# Nanobody replacements against a plasmid maintenance system killer protein

The nanobody covers a largely hydrophobic surface of a bacterial plasmid maintenance system killer protein, where a helical stretch lies beside strand and loop residues.

Target sequence: MSERPVVLRAHRKLRLLNAASELNSLRVPPGNRLEKLVGDRAGQHSIRINDQYRICFIWTDTGPMDVEITDYH

Starting nanobody: QVQLQESGGGLVQPGSSLRLSCAASGFIFFLYDMHWVRQAPGKGPEWVSIISMDPDEINYATSVKGRFSISRDNPSKTLYLQMNSLRPEDSAVYYCARSFNLGPFPDIESLLKYRGQGTQVTVSS

Predicted structure:
Amino acid sequence: MSERPVVLRAHRKLRLLNAASELNSLRVPPGNRLEKLVGDRAGQHSIRINDQYRICFIWTDTGPMDVEITDYH
Amino acid sequence: QVQLQESGGGLVQPGSSLRLSCAASGFIFFLYDMHWVRQAPGKGPEWVSIISMDPDEINYATSVKGRFSISRDNPSKTLYLQMNSLRPEDSAVYYCARSFNLGPFPDIESLLKYRGQGTQVTVSS
Repeated sequence: MSERPVVLRAHRKLRLLNAASELNSLRVPPGNRLEKLVGDRAGQHSIRINDQYRICFIWTDTGPMDVEITDYH
Repeated sequence: QVQLQESGGGLVQPGSSLRLSCAASGFIFFLYDMHWVRQAPGKGPEWVSIISMDPDEINYATSVKGRFSISRDNPSKTLYLQMNSLRPEDSAVYYCARSFNLGPFPDIESLLKYRGQGTQVTVSS
């Protein structure tokens, strides 16, 4: 299975994250499925790349910090 | 646990070649930009090269351009640096590093957050 479509989607989502001026702008498009995380990741948010991968981050007044791509499983 | 393990360094004569390897684990390798950074004794760290998660985005420091070649093999989660025409000023500990190119986030100290022990390259006449 080709990795290129996942890479292109991840790249697009990372650029969208970098360009966001405020956290709520990440609710668009709705496919981002912006979430505030709980438990071990309390204080983080995530946006969806696809069914398998998401981008986790801490939102600060200077933008996203501690950005990480994680597997849902 | 993010792990990066550099290897392939050694003691060589000027004009020689070496190929460095970096074995990665604990993260989704194909979704990260990868870098080489080097640090000589008594000097600050120096960025050497980047290869993006899109393989068409490769860049080098001016001091190594034309002599060094970065590549990656995503199935084996391995990053490479081919170093040709080595000079004494290339002597350093070489580290690999991961990043996302997100504007103000990547700086050299952030790149070094997840690094291994490095591999020593010594070019001596």

On the target, V6, V7, H11, L14 and N18 belong to the helical side of this surface, and Y53, V67 and I69 to the other. Numbering is sequential along each chain and follows no antibody scheme. Every replacement is in the nanobody and is made on the current lead, initially the starting design. However believable they seem, the structures and binding effects here are computed, not measured.

## Design 1: F30E and E57Q

What happens with F30E in CDR1 and E57Q in CDR2?

Result: The design is predicted to bind worse. F30 rests against target E3, V6, V7 and Y53, while E57 has no steady partner. The variant cannot be placed reliably, plausibly because glutamate suits neither the valines nor the acidic E3.

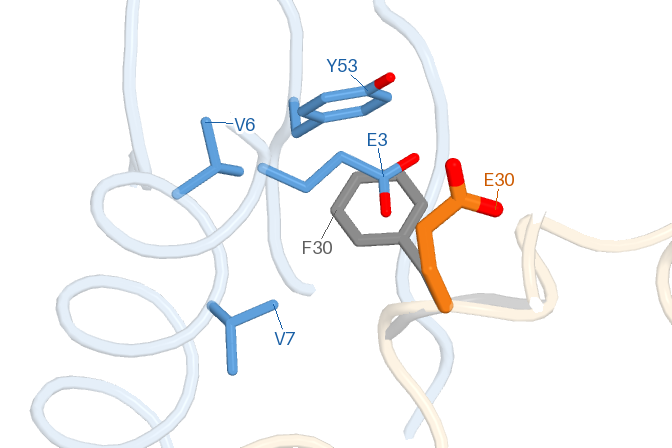
F30E is overlaid on the earlier pose, with the old side chain gray, the new one orange and target E3, V6, V7 and Y53 blue. In every panel, a dashed line is a polar contact in that particular model; only those that persist from model to model count as bonds in the text.

## Design 2: L102R

How does L102R in CDR3 fare?

Result: It is inferior by the score. Leucine lies against target L14, N18 and V67, and with arginine no dependable pose emerges. A long, charged side chain probably fits this mostly nonpolar patch poorly.

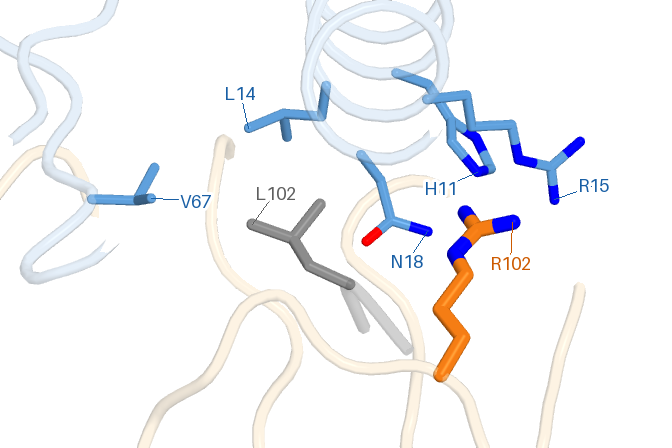
L102R is overlaid on the earlier pose near target L14, N18 and V67.

## Design 3: Y32W and P55N

What follows from Y32W in CDR1 and P55N in CDR2?

Result: The modelled interface deteriorates. Y32 hydrogen-bonds to the backbone of target I69, whereas P55 makes no lasting contact. The variant's placement is uncertain. Losing the tyrosine hydroxyl may be responsible, though removing proline could also loosen CDR2.

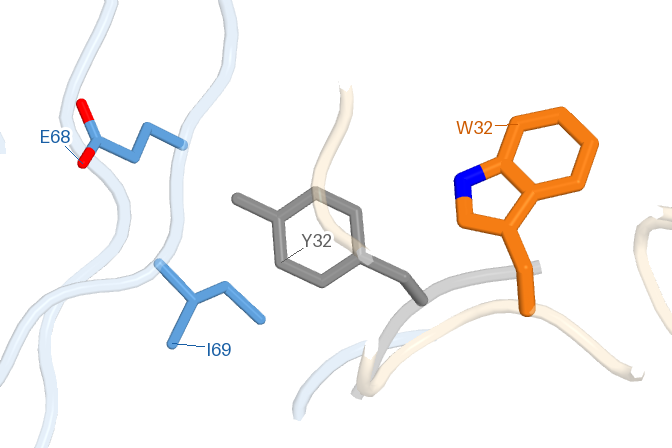
Y32W is shown beside target E68 and I69.

## Design 4: F30L and P104N

What do F30L in CDR1 and P104N in CDR3 do?

Result: Predicted binding is worse. F30 spans target E3, V6, V7 and Y53, while P104 only grazes target N18. The variant finds no convincing pose, perhaps because leucine, though hydrophobic, cannot cover what the ring covers.

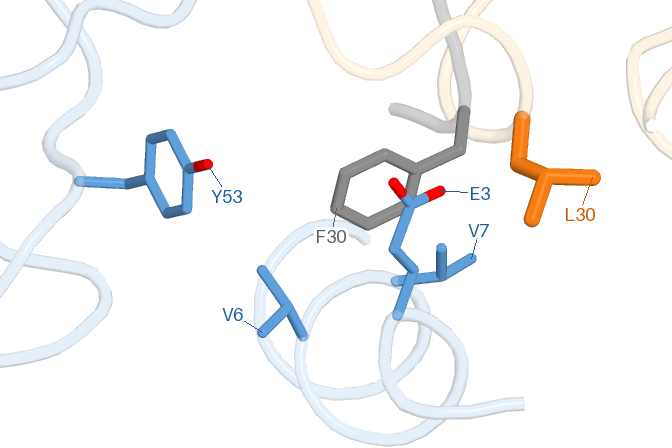
F30L is shown with target E3, V6, V7 and Y53.

## Design 5: L31Y and E57L

How do L31Y in CDR1 and E57L in CDR2 compare with the current lead?

Result: The pair is inferior by the score. L31 nestles among target V6, V7, Y53 and I69; E57 has no regular contact. No binding arrangement is trustworthy afterwards, and tyrosine may be too large for the leucine's niche.

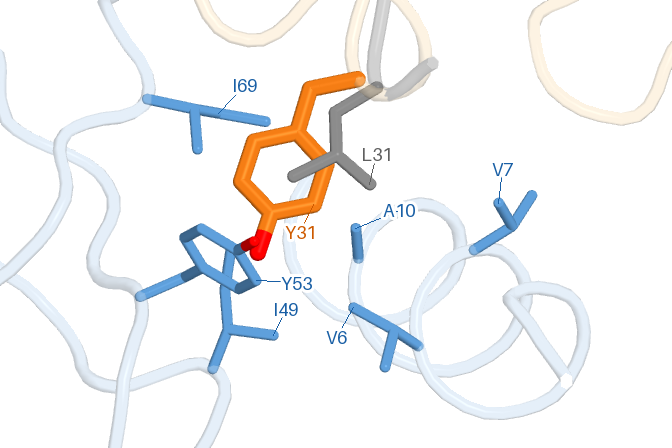
L31Y is overlaid on the earlier pose among target V6, V7, Y53 and I69.

## Design 6: I28E

What is the effect of I28E in CDR1?

Result: The nanobody is predicted to bind worse. Isoleucine leans on target Y53, I69 and T70, and glutamate leaves the pose unresolved. Burying a charge against those residues is probably costly.

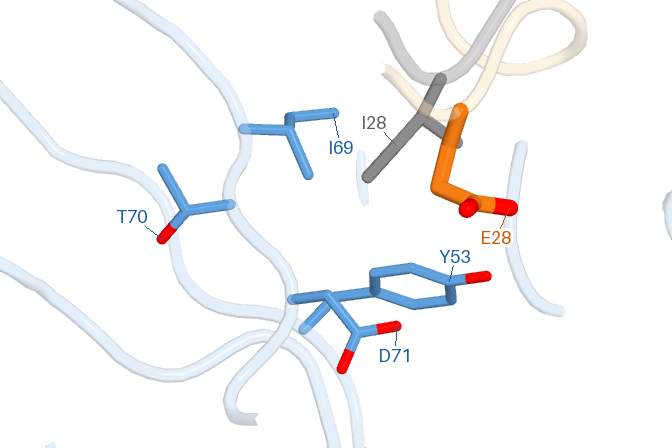
I28E appears beside target Y53, I69, T70 and D71.

## Design 7: G103N and F105E

What if CDR3 takes G103N and F105E?

Result: The modelled interface deteriorates. G103 merely brushes target N18 and F105 has no steady contact, so contacts do not explain why the variant lacks a reliable pose. A change in loop shape is possible.

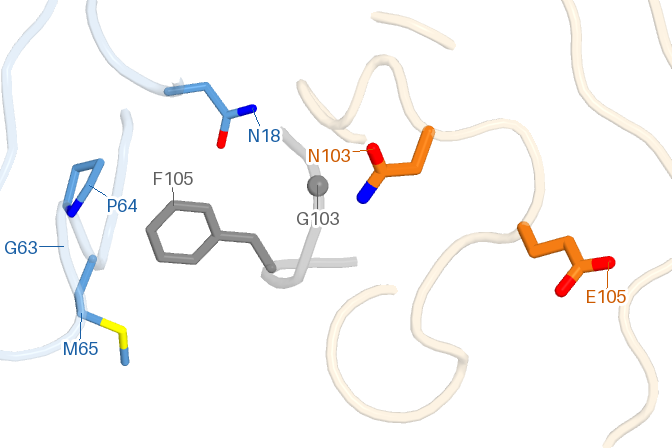
G103N and F105E are overlaid on the earlier pose near target N18, G63, P64 and M65.

## Design 8: L31N and G103V

What comes of L31N in CDR1 with G103V in CDR3?

Result: By the score, this design is inferior. Polar asparagine replaces a leucine that touches target V6, V7, Y53 and I69, and valine may stiffen the loop near target N18. The pose is uncertain. Together with design 5, this suggests that position 31 prefers a medium-sized nonpolar residue, though neither isolates it.

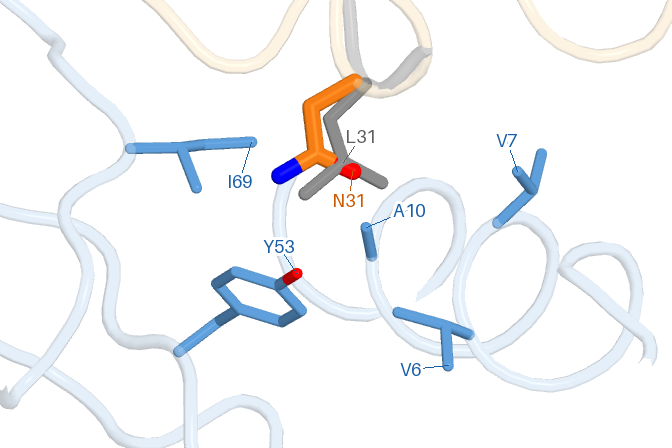
L31N is overlaid on the earlier pose among target V6, V7, Y53 and I69.

## Design 9: F100Y and L102F

How does CDR3 respond to F100Y and L102F?

Result: Binding is expected to be worse. F100 contacts target L14, V67 and I69, and L102 shares the first two. The variant cannot be positioned with confidence. An added hydroxyl, a bulkier neighbour or both may crowd this patch.

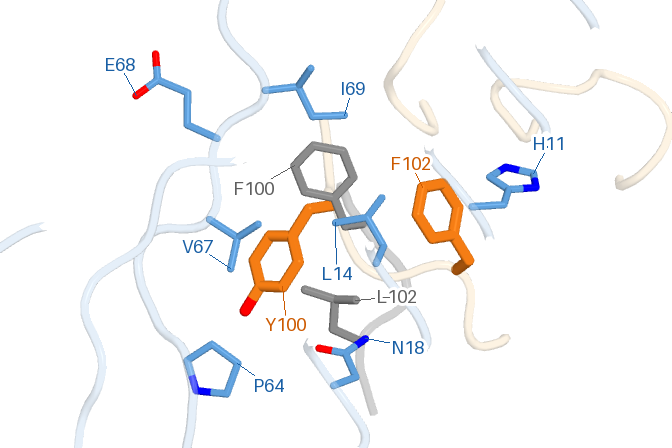
F100Y and L102F are shown with target L14, N18, V67 and I69.

## Design 10: D54I and P104R

What happens with D54I in CDR2 and P104R in CDR3?

Result: The design is predicted to bind better and replaces the start as the current lead. Position 54 trades a salt bridge with target R4 for packing against target H11, which may suit this helical surface better. R104, like proline, only skims target N18, while nanobody L102 gains a backbone hydrogen bond to that residue. This comparison alone cannot separate the two replacements.

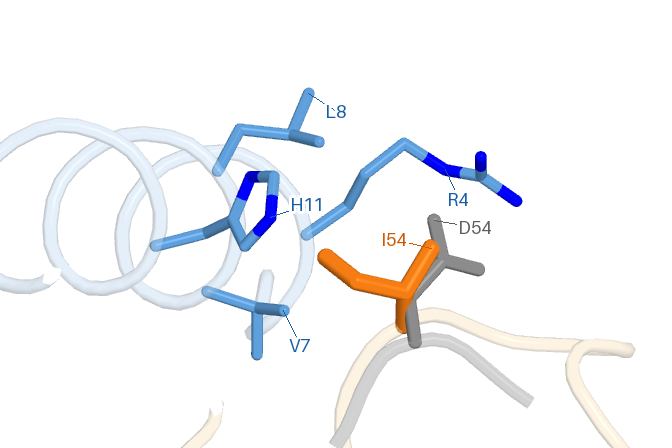
D54I appears beside target R4, V7, L8 and H11.

## Design 11: M53Y

How does M53Y in CDR2 fare?

Result: The modelled interface deteriorates, so methionine stays. In the current lead it lies against target V7 and H11, while tyrosine yields no credible pose. A rigid ring may not fit where a flexible chain does.

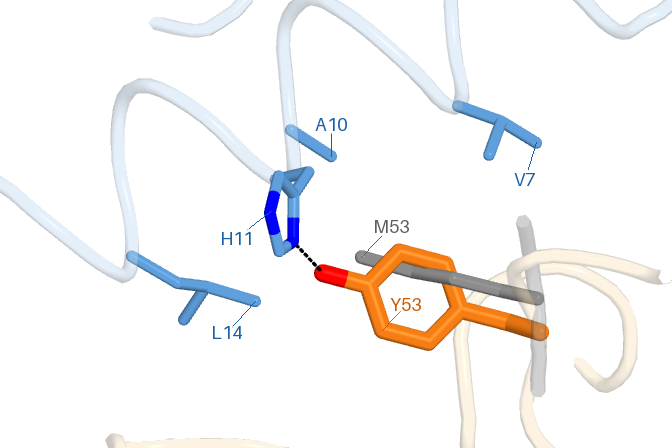
M53Y is shown with target V7, A10, H11 and L14.

## Design 12: R104P

What does R104P, restoring the CDR3 proline, do?

Result: It is superior by the score and becomes the current lead. Arginine hardly reaches target N18 and proline makes no steady contact, so the gain may come from loop shape. D54I is now the only difference from the start, showing that it is favorable by itself in these predictions.

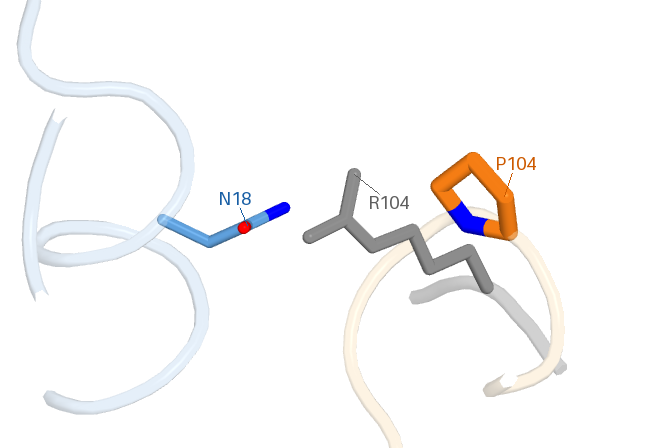
R104P appears near target N18.

## Design 13: F30Y and M53V

What follows from F30Y in CDR1 and M53V in CDR2?

Result: Predicted binding is worse. Y30 keeps target E3 and V7 but loses V6 and Y53, and nanobody L31 also loses target Y53. Nanobody V53 keeps target V7 but gives up H11 and L14. Its new backbone hydrogen bond to target R4, and new packing of I54 against target V7 and L8, apparently do not compensate.

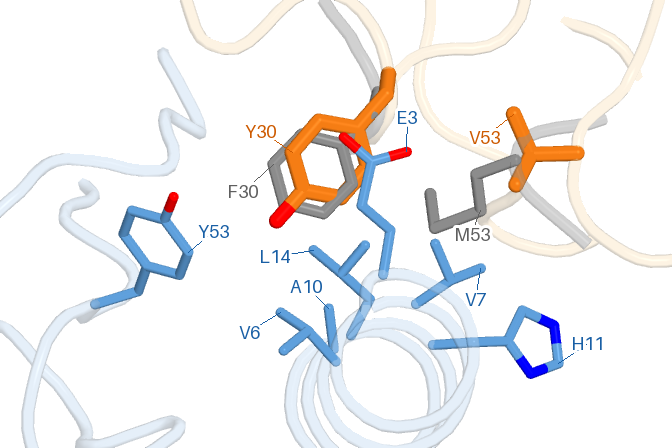
F30Y and M53V are shown with target E3, V6, V7, H11, L14 and Y53.

## Design 14: F30Y and L102V

What if F30Y is paired with L102V in CDR3?

Result: This pairing is inferior by the score. Y30 again loses target V6 and Y53, while V102 retains leucine's partners, target L14 and N18. The repeated loss suggests that the hydroxyl displaces the ring, although the shorter valine may contribute.

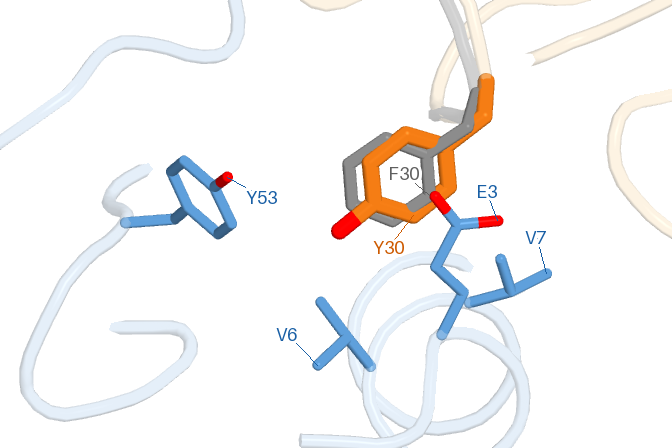
F30Y appears beside target E3, V6, V7 and Y53.

## Design 15: I28P and S99L

What do I28P in CDR1 and S99L in CDR3 do?

Result: The modelled interface improves greatly, and both enter the current lead. P28 keeps target Y53 and I69 but drops T70, and nanobody Y32 gains packing against target I69. Position 99 has no steady contact before or after. These small shifts hardly explain so large a gain; either replacement might help hold its loop in shape.

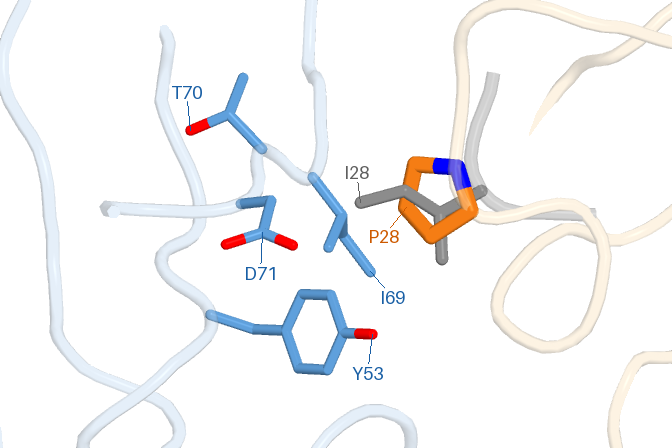
I28P is shown with target Y53, I69, T70 and D71.

## Design 16: D33W and P104R

How do D33W in CDR1 and P104R in CDR3 fare?

Result: The design is predicted to bind far worse. Neither original residue has a steady contact, nor does R104, and W33 only grazes target H11. Nanobody M53 gains packing on target A10 and E57 a salt bridge with target R15, so contacts do not explain the decline. Design 12 counts against arginine here, but tryptophan's share is unknown.

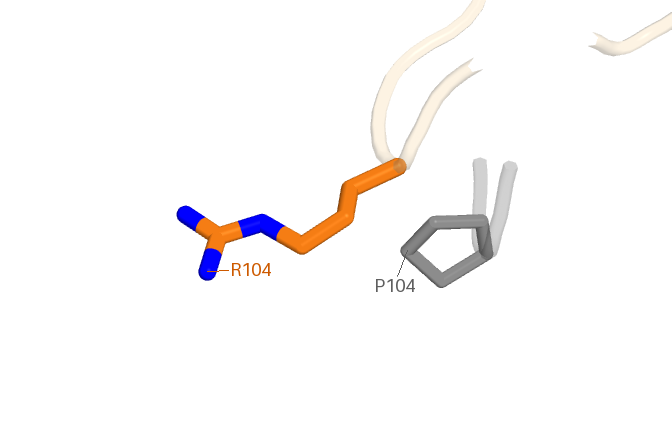
P104R is shown with no target residue close enough to draw.

## The resulting nanobody

Design 15 is the best overall. It carries I28P, D54I and S99L and is predicted to bind far better than the start, with a confidently modelled interface.

Final nanobody: QVQLQESGGGLVQPGSSLRLSCAASGFPFFLYDMHWVRQAPGKGPEWVSIISMIPDEINYATSVKGRFSISRDNPSKTLYLQMNSLRPEDSAVYYCARLFNLGPFPDIESLLKYRGQGTQVTVSS

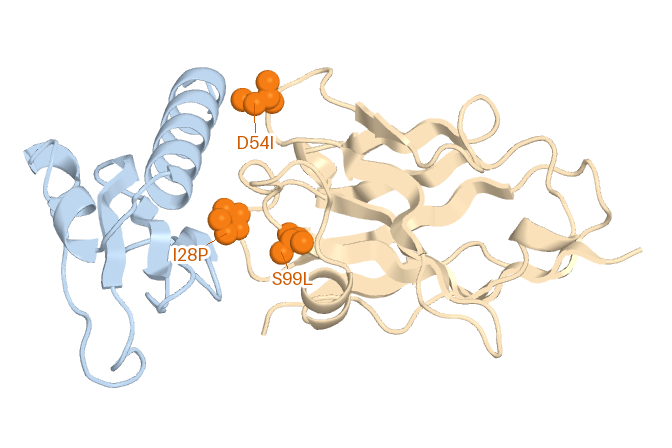
The final complex has the target pale blue, the nanobody pale orange and the side chains that differ from the start as orange spheres.

## What this target wants from a binder

The predictions favor closely fitted nonpolar side chains. In CDR1, P28, F30 and L31 together cover target V6, V7, Y53 and I69, while Y32 hydrogen-bonds to the I69 backbone. In CDR2, flexible M53 lies along target V7, H11 and L14, and isoleucine is preferred to aspartate at 54. In CDR3, aromatic F100 covers target L14 and V67 through I69, aliphatic L102 meets target L14 and N18, and K113 forms a salt bridge with target D66. Away from steady contact, they favor proline over arginine at 104, and L99 in combination with P28.

They disfavor glutamate at 28, arginine at 102 and tyrosine at 53. Paired replacements also caution, less conclusively, against changing size or adding polarity at nanobody positions 30, 31 and 100, replacing Y32, or disturbing G103 and F105.